Side-chain preferences of an antibody Fv modelled against a HicA family toxin

The site on this bacterial type II toxin-antitoxin system HicA family toxin poses a mixed chemical problem. Hydrophobic helical side chains lie beside arginines and an acidic loop, so a binder has to cover nonpolar surface while accommodating charges of both signs. All structures and effects on binding described here come from computation, and none has been measured.

Target: MTEINKLLFRILRGASDNNIPFDGICHLLRKLGFQERVRGSHYIFTKEGAVEILNLQPKEGNAKVYQVKQVCQIILKYHLGDQDE

Starting Fv: VH: EVQLVESGAEVKKPGSSVKVSCKASGDGFSRSLISWVRQAPGQGLEWMGGIIAKSGYTNYAQKFQGRVTITADESTSTAYMELSSLRSEDTAVYYCARDIYGLEGVSEDAFAFAVWGQGTTVTVSS VL: QSALTQPASVSGSLGQSVTISCTGSSSDLGDDNYVSWYQQHPGKAPNLMIYDSNRASGVSNRFSGSKSGNTASLTISGLQAEDEADYYCSSNEFILRSVFGGGTKLTVL

Predicted starting complex, target first:
């Protein structure tokens, strides 16, 4: 069982939002087709067809709670978990 | 104890819609995945889609995309599946199923269809 | 979307062992997928037997699950008459999408 599937379940269940590894959420975003650009400590994620720009920054190795919620809402808004895009 | 109770059998005409309910008892409805699985007479199990009520996240099998809508109501711990534009081939038993999340002794990261409703028979005939 | 392939039927004698296979693509049955097994007796809802390599609550230790490569296997030892049923594998892919195998009818001789 992959860390990415576990992470997606946690995010979509709204569980353990304060314990989402930063490297994990970045990997999830890349797997969902986001382009990553790094400027200093900021990780900028964009995706063609999505109007949102995600600006993520780690906190002690984890994603910040509000960033986890932002990622969840973008997944929902654009149906990004659906393999039949 | 977690249990799922589905609504009663339905007889429908082609072209109409059916909405089946699935009421959960016990804890864990909102954060679990509630799925709908159907079984035509003499056939195997066919996953249709699912919902996580807390986030509102839904996913549907490609075959049903555009005809199925799955919703949930946290206040009543009830999930719904609506299938439109019914055809005779939609005659089947429709099960709801709750994933294993939150059951005693189970890792928070496990997944399986742990609890099943009794099934709702939907018959589509002219 | 990928399919899971199971034999249509298997048989075994009382007290013997039988293995039911479930084969899919690496996207369906690779290292990253949840795999589970269900037993269904006629007229009844499916019942969870195995999730990954774990037995569900109340399931006899005669049932075990394993996966190697893109093949998952359900093994039932010490076959009993009550084991005669249909058996389904299922996988959950990335994005919470699930698929079932076509099912295997187990006959106990």
């Amino acid at each position: 069982m992959t860390e990415i599937n576990k992470l997606l379940f946690r995010i979509l269940r709204g569980a353990s939002d304060n314990n989402i590894p930063f490297d994990g959420i970045c990997h999830l975003l890349r797997k969902l087709g986001f382009q990553e650009r790094v400027r200093g400590s900021h990780y900028i994620f964009t995706k063609e067809g999505a109007v949102e720009i995600l600006n993520l920054q780690p906190k002690e190795g984890n994603a910040k709670v509000y960033q986890v919620k932002q990622v969840c809402q973008i997944i929902l808004k654009y149906h990004l978990g659906d393999q039949d895009e | 104890e977690v249990q799922l109770v589905e609504s009663g059998a339905e007889v429908k005409k082609p072209g109409s819609s059916v909405k089946v309910s699935c009421k959960a008892s016990g804890d864990g409805f909102s954060r679990s995945l509630i799925s709908w699985v159907r079984q035509a007479p003499g056939q195997g199990l066919e996953w249709m889609g699912g919902i996580i009520a807390k986030s509102g996240y839904t996913n549907y099998a490609q075959k049903f995309q555009g005809r199925v809508t799955i919703t949930a109501d946290e206040s009543t711990s009830t999930a719904y599946m609506e299938l439109s534009s019914l055809r005779s081939e939609d005659t089947a038993v429709y099960y709801c199923a709750r994933d294993i999340y939150g059951l005693e002794g189970v890792s928070e990261d496990a997944f399986a269809f742990a609890v099943w409703g009794q099934g709702t028979t939907v018959t589509v005939s002219s | 979307q990928s399919a899971l392939t199971q034999p249509a039927s298997v048989s075994g004698s009382l007290g013997q062992s039988v293995t039911i296979s479930c084969t899919g693509s690496s996207s369906d049955l690779g290292d990253d997928n949840y795999v589970s097994w269900y037993q269904q007796h006629p007229g009844k809802a499916p019942n969870l037997m195995i999730y990954d390599s774990n037995r569900a609550s109340g399931v006899s230790n005669r049932f075990s699950g394993s996966k190697s490569g893109n093949t998952a296997s359900l093994t039932i030892s010490g076959l009993q008459a009550e084991d005669e049923a249909d058996y389904y594998c299922s996988s959950n892919e990335f994005i919470l999408r699930s698929v079932f195998g076509g099912g295997t009818k187990l006959t106990v001789l």

Numbering is sequential along each chain and follows no antibody scheme. Fv residues are labelled heavy or light, and unlabelled residues belong to the target. Each mutant is made from, and compared with, the best design up to that point, called the parent.

Heavy E108S removes a CDR-H3 carboxylate that forms a salt bridge with target Arg10. Predicted binding stays where it was. The serine makes no lasting contact, which suggests that this ion pair contributes little net stability, and the parent is kept.

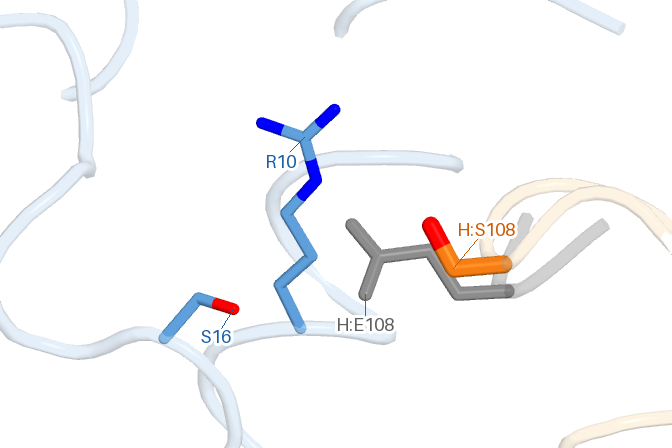
Heavy E108S near target Arg10 and Ser16, with the old side chain gray, the new one orange and target residues blue. In every panel, a dashed line is a polar contact in that particular model; the text goes by what most predictions agree on, which may be fewer bonds.

Heavy Y57M replaces a CDR-H2 ring that rests against Leu12 and Leu76. The mutation is expected to leave binding as is. The pose shifts, methionine meets Cys72 and Leu76, and heavy Ser55 loses Leu12 while CDR-L3 gains contacts. These changes may offset one another.

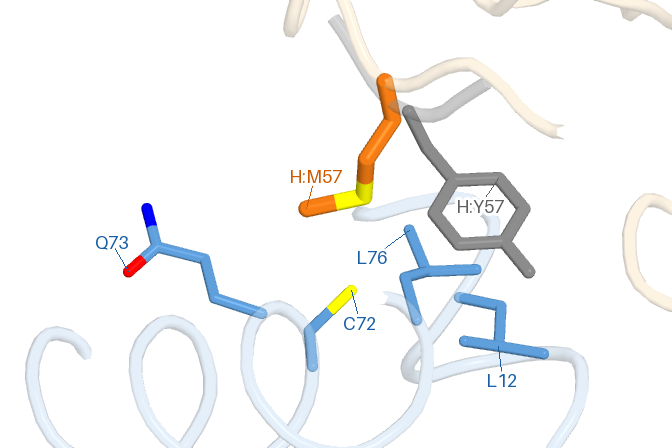
Heavy Y57M near target Leu12, Cys72 and Leu76, with the parent laid onto the new pose.

Heavy D99E + light F94Q lengthens the CDR-H3 acid paired with Arg13 and puts an amide in place of a CDR-L3 ring touching Ile4, Asn5, Leu8, Leu28, Lys31 and Leu32. The pair severely impairs predicted binding. No reliable pose emerges, so contacts cannot explain the loss. A distorted salt bridge and a polar group facing nonpolar surface are both plausible causes, but neither mutation is isolated.

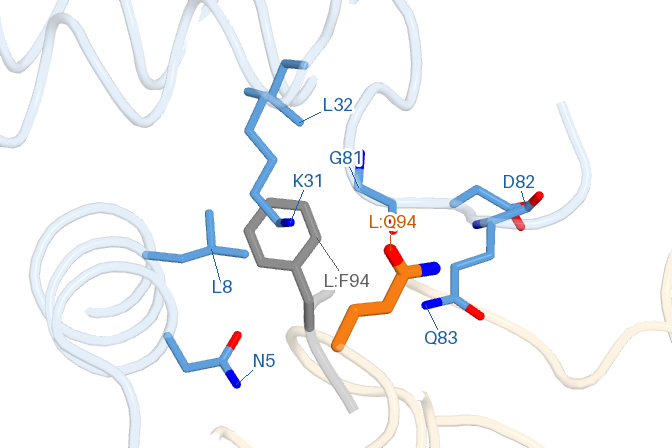
Light F94Q laid onto the parent's pose, near target Asn5, Leu8, Lys31 and Leu32.

Heavy F111N + light D32L changes a CDR-H3 ring lying against Phe9 and a CDR-L1 aspartate that touches Thr2 and hydrogen-bonds through its backbone to Asn5. For this pair, modelled binding holds about level. The asparagine has no stable partner, the leucine keeps only Thr2, and a shifted pose loses the salt bridges to Arg10. New CDR-H2 contacts with Arg13, Leu76 and His79 may compensate.

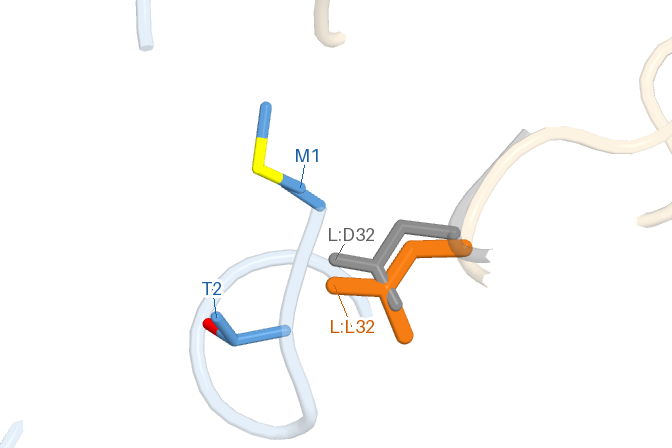
Light D32L near target Met1 and Thr2, with the parent laid onto the new pose.

Heavy S55I + light I95N alters a CDR-H2 serine that touches Leu12 and hydrogen-bonds to its backbone, together with a CDR-L3 isoleucine lying along Gly81, Asp82 and Gln83. The combination is expected to weaken binding. Its pose is too uncertain to interpret, and the cost could come from the lost hydroxyl, the lost nonpolar bulk or both.

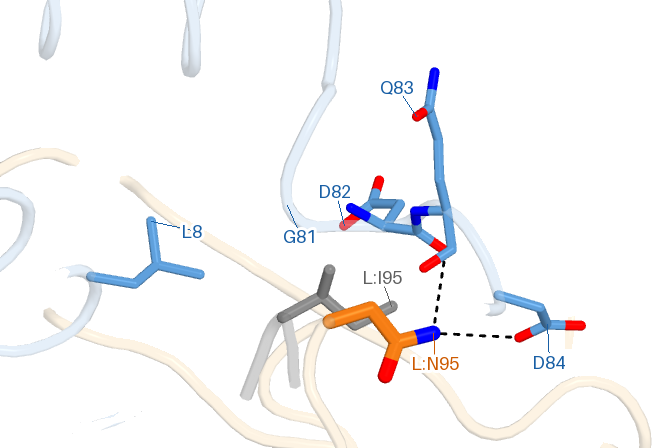
Light I95N near target Leu8 and the stretch from Gly81 to Asp84.

Heavy D109G removes a CDR-H3 side chain that leans on Lys6 and pairs with Arg10. It does not appreciably move computed binding. Glycine only grazes Lys6, while heavy Asn59 gains a hydrogen bond to the Gly81 backbone. Either acid facing Arg10 appears individually dispensable, as is common for ion pairs that compete with water.

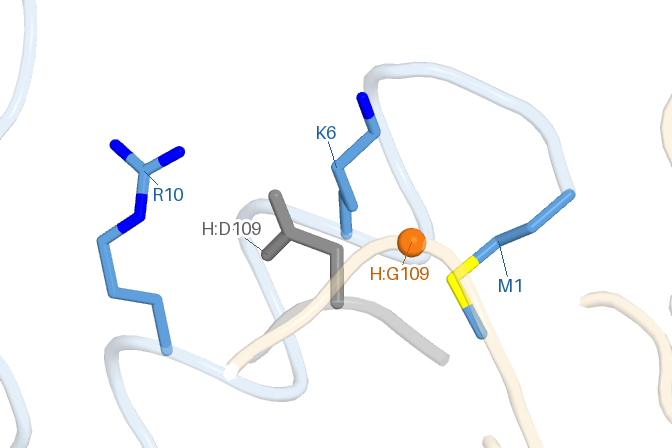
Heavy D109G near target Met1, Lys6 and Arg10.

Light F94L shrinks the CDR-L3 residue that reaches across Ile4, Leu8, Leu32 and their neighbours. Here, predicted binding remains about the same. Leucine retains only a faint contact with Asn5, so the ring's broad footprint seems to bring little net benefit.

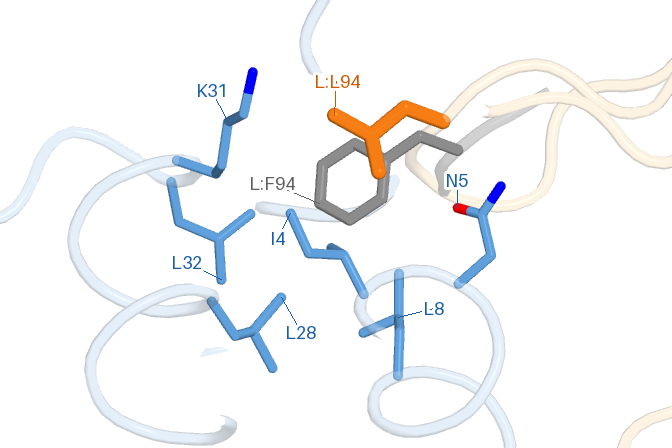
Light F94L near target Ile4, Asn5, Leu8, Leu28, Lys31 and Leu32.

Light D32I puts a branched hydrocarbon in place of the CDR-L1 aspartate beside Thr2 and Asn5. Binding is expected to be essentially unchanged. Isoleucine still touches Thr2, and although its backbone no longer hydrogen-bonds to Asn5, that of light Asn92 now does. As the earlier leucine also suggests, the position does not appear to need a charge.

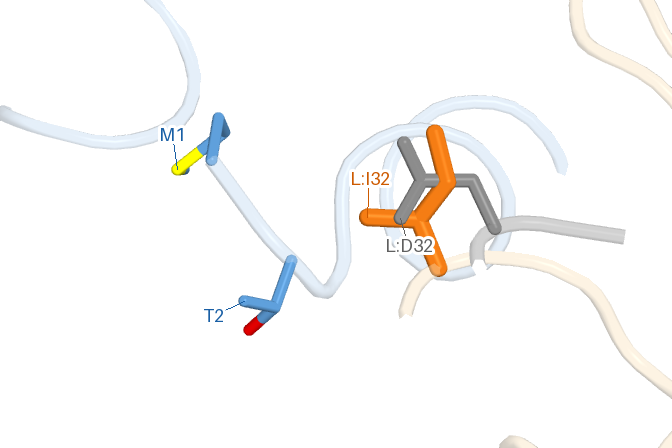
Light D32I near target Met1 and Thr2.

Light Y34M exchanges a CDR-L1 ring in contact with Phe9 for a flexible thioether. It makes little difference to modelled binding, and the starting design remains the parent. Methionine touches Met1 instead, a move perhaps tolerated because heavy Phe111 and light Leu96 also cover Phe9.

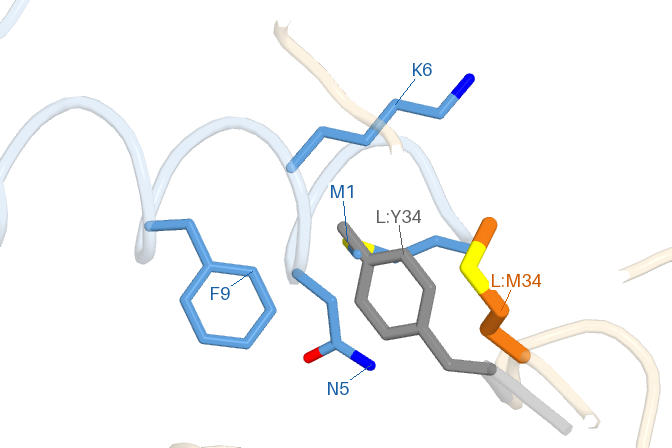
Light Y34M near target Met1, Asn5, Lys6 and Phe9.

Light N92L replaces a CDR-L3 amide that only brushes Asn5 and Phe9. With this mutation, predicted binding gets better, and the mutant becomes the parent. Leucine settles against both residues, heavy Leu33 also reaches Phe9, and the light Ile95 backbone hydrogen-bonds to Asn5, although light Arg97 loses its salt bridge to Asp84. A nonpolar side chain of similar size probably suits the aromatic surface because it is cheaper to remove from water.

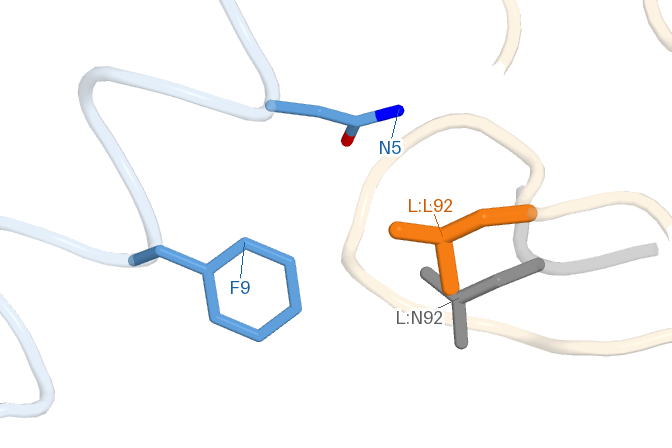
Light N92L near target Asn5 and Phe9.

Heavy Y101D substitutes an acid for the CDR-H3 ring lying against Arg13. It is expected to weaken binding greatly, and it is not retained. The aspartate does form a salt bridge with Arg13, but heavy Glu108 loses Arg10 and Ser16, and light Leu92 loses Phe9. Since heavy Asp99 already pairs with Arg13, another carboxylate may crowd negative charge while giving up the ring's cover.

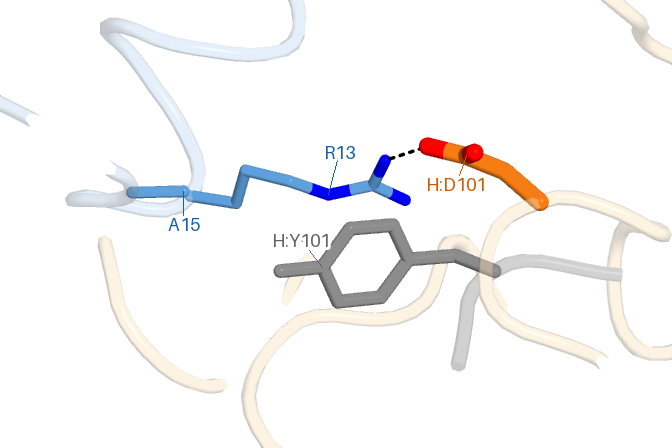
Heavy Y101D near target Arg13 and Ala15.

Light F94G removes the CDR-L3 side chain that, in this parent, touches Ile4, Lys31 and Leu32. It improves computed binding and is carried forward. The glycine backbone hydrogen-bonds to Asn5, heavy Phe111 and light Asp32 engage Met1, and light Asn33 meets Thr2, while light Leu92 loses Phe9. Leucine here was neutral, albeit in the earlier parent, so the gain may depend on glycine's backbone freedom or on clearing the side chain entirely.

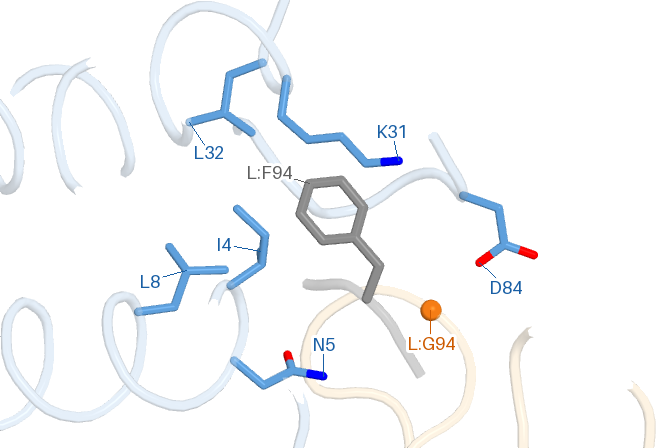
Light F94G near target Ile4, Asn5, Leu8, Lys31 and Leu32.

Heavy S32A takes the hydroxyl from a CDR-H1 serine in marginal contact with Arg13. Predicted binding stays about level, and the parent stands. Alanine touches Arg13 just as lightly, implying that the hydroxyl matters little.

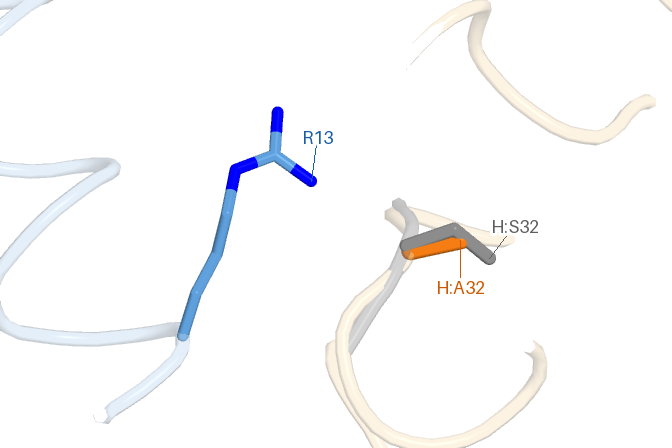
Heavy S32A near target Arg13.

Heavy S32R places a long cation at the same position on the fringe of Arg13. Binding is expected to become much weaker, so serine stays. The new arginine scarcely touches Arg13, while heavy Leu33 loses Phe9, heavy Phe111 loses Met1 and light Asn33 loses Thr2. Given that alanine is tolerated, excess bulk or repulsion between like charges is the likely cause.

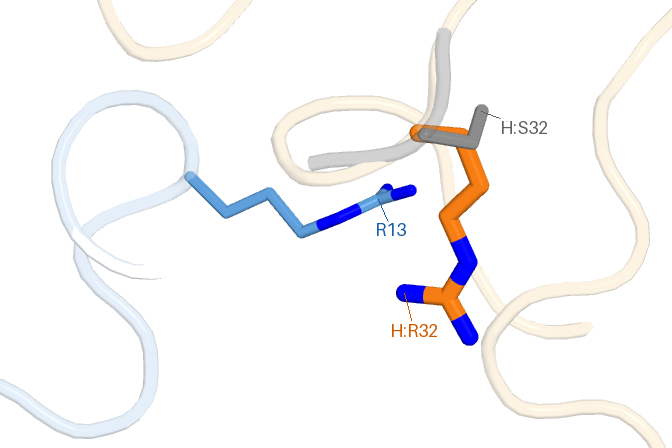
Heavy S32R near target Arg13.

Heavy R31Q + heavy L33A changes two CDR-H1 residues. The arginine hydrogen-bonds to the backbones of Arg13 and Gly14, bonds to Arg13 through its own backbone and touches Ala15, while the leucine contacts Phe9. Together the mutations improve predicted binding, and both are kept. Glutamine retains only the bond from its own backbone, and alanine just brushes Arg13. In CDR-H2, heavy Lys54 now meets Arg13 and heavy Tyr57 hydrogen-bonds to the Leu80 backbone. Less charge and bulk near Arg13 may let that loop seat better, but neither mutation can be credited alone.

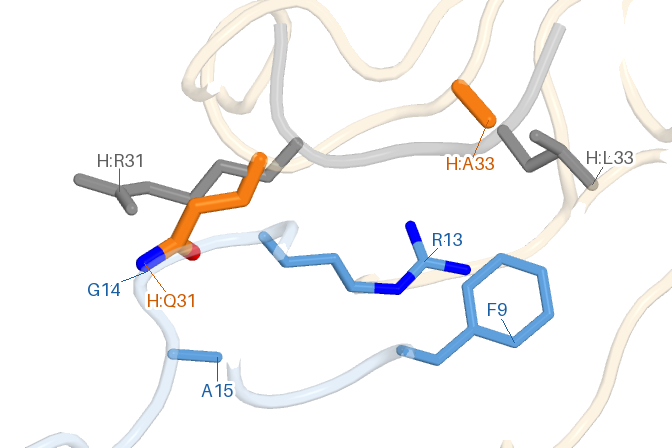
Heavy R31Q + heavy L33A near target Phe9, Arg13, Gly14 and Ala15.

The best design of the series carries heavy R31Q + heavy L33A + light N92L + light F94G. It is predicted to bind far better than the starting Fv, and its interface is modelled with confidence.

Final Fv: VH: EVQLVESGAEVKKPGSSVKVSCKASGDGFSQSAISWVRQAPGQGLEWMGGIIAKSGYTNYAQKFQGRVTITADESTSTAYMELSSLRSEDTAVYYCARDIYGLEGVSEDAFAFAVWGQGTTVTVSS VL: QSALTQPASVSGSLGQSVTISCTGSSSDLGDDNYVSWYQQHPGKAPNLMIYDSNRASGVSNRFSGSKSGNTASLTISGLQAEDEADYYCSSLEGILRSVFGGGTKLTVL

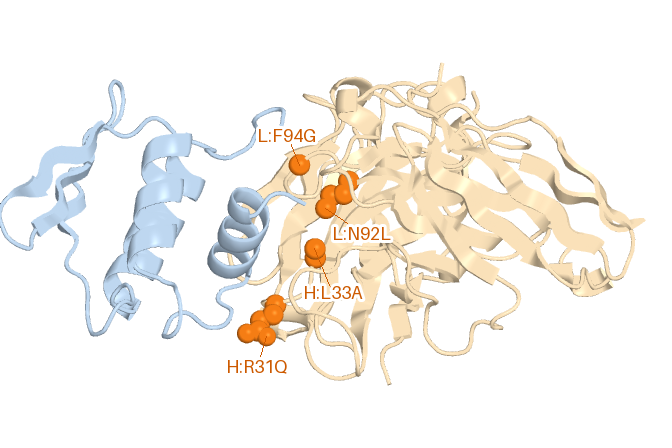
The whole final complex, with the target pale blue, the Fv pale orange and side chains that differ from the start as orange spheres.

The predictions favor a binder that surrounds Arg13 and covers the adjoining hydrophobic surface. At Arg13, this means a short acid at heavy 99, an aromatic ring at heavy 101, a backbone hydrogen bond from heavy 31 and a small residue at heavy 32. Glutamine at heavy 31 and alanine at heavy 33 are favored as a pair. Nonpolar heavy Ile52, heavy Phe111, light Ile95 and light Leu96 gather around Phe9, while heavy Ser55 and heavy Tyr57 cover Leu12 and Leu76 and hydrogen-bond to target backbone. Near Asn5, leucine is preferred at light 92 and glycine at light 94, although neither is a main contact in the final model.

The acids facing Arg10 and the side chains at light 32 and light 34 appear more forgiving. The predictions argue against an extra acid at heavy 101 and a bulky cation at heavy 32. They also disfavor heavy D99E + light F94Q and heavy S55I + light I95N, though only as combinations.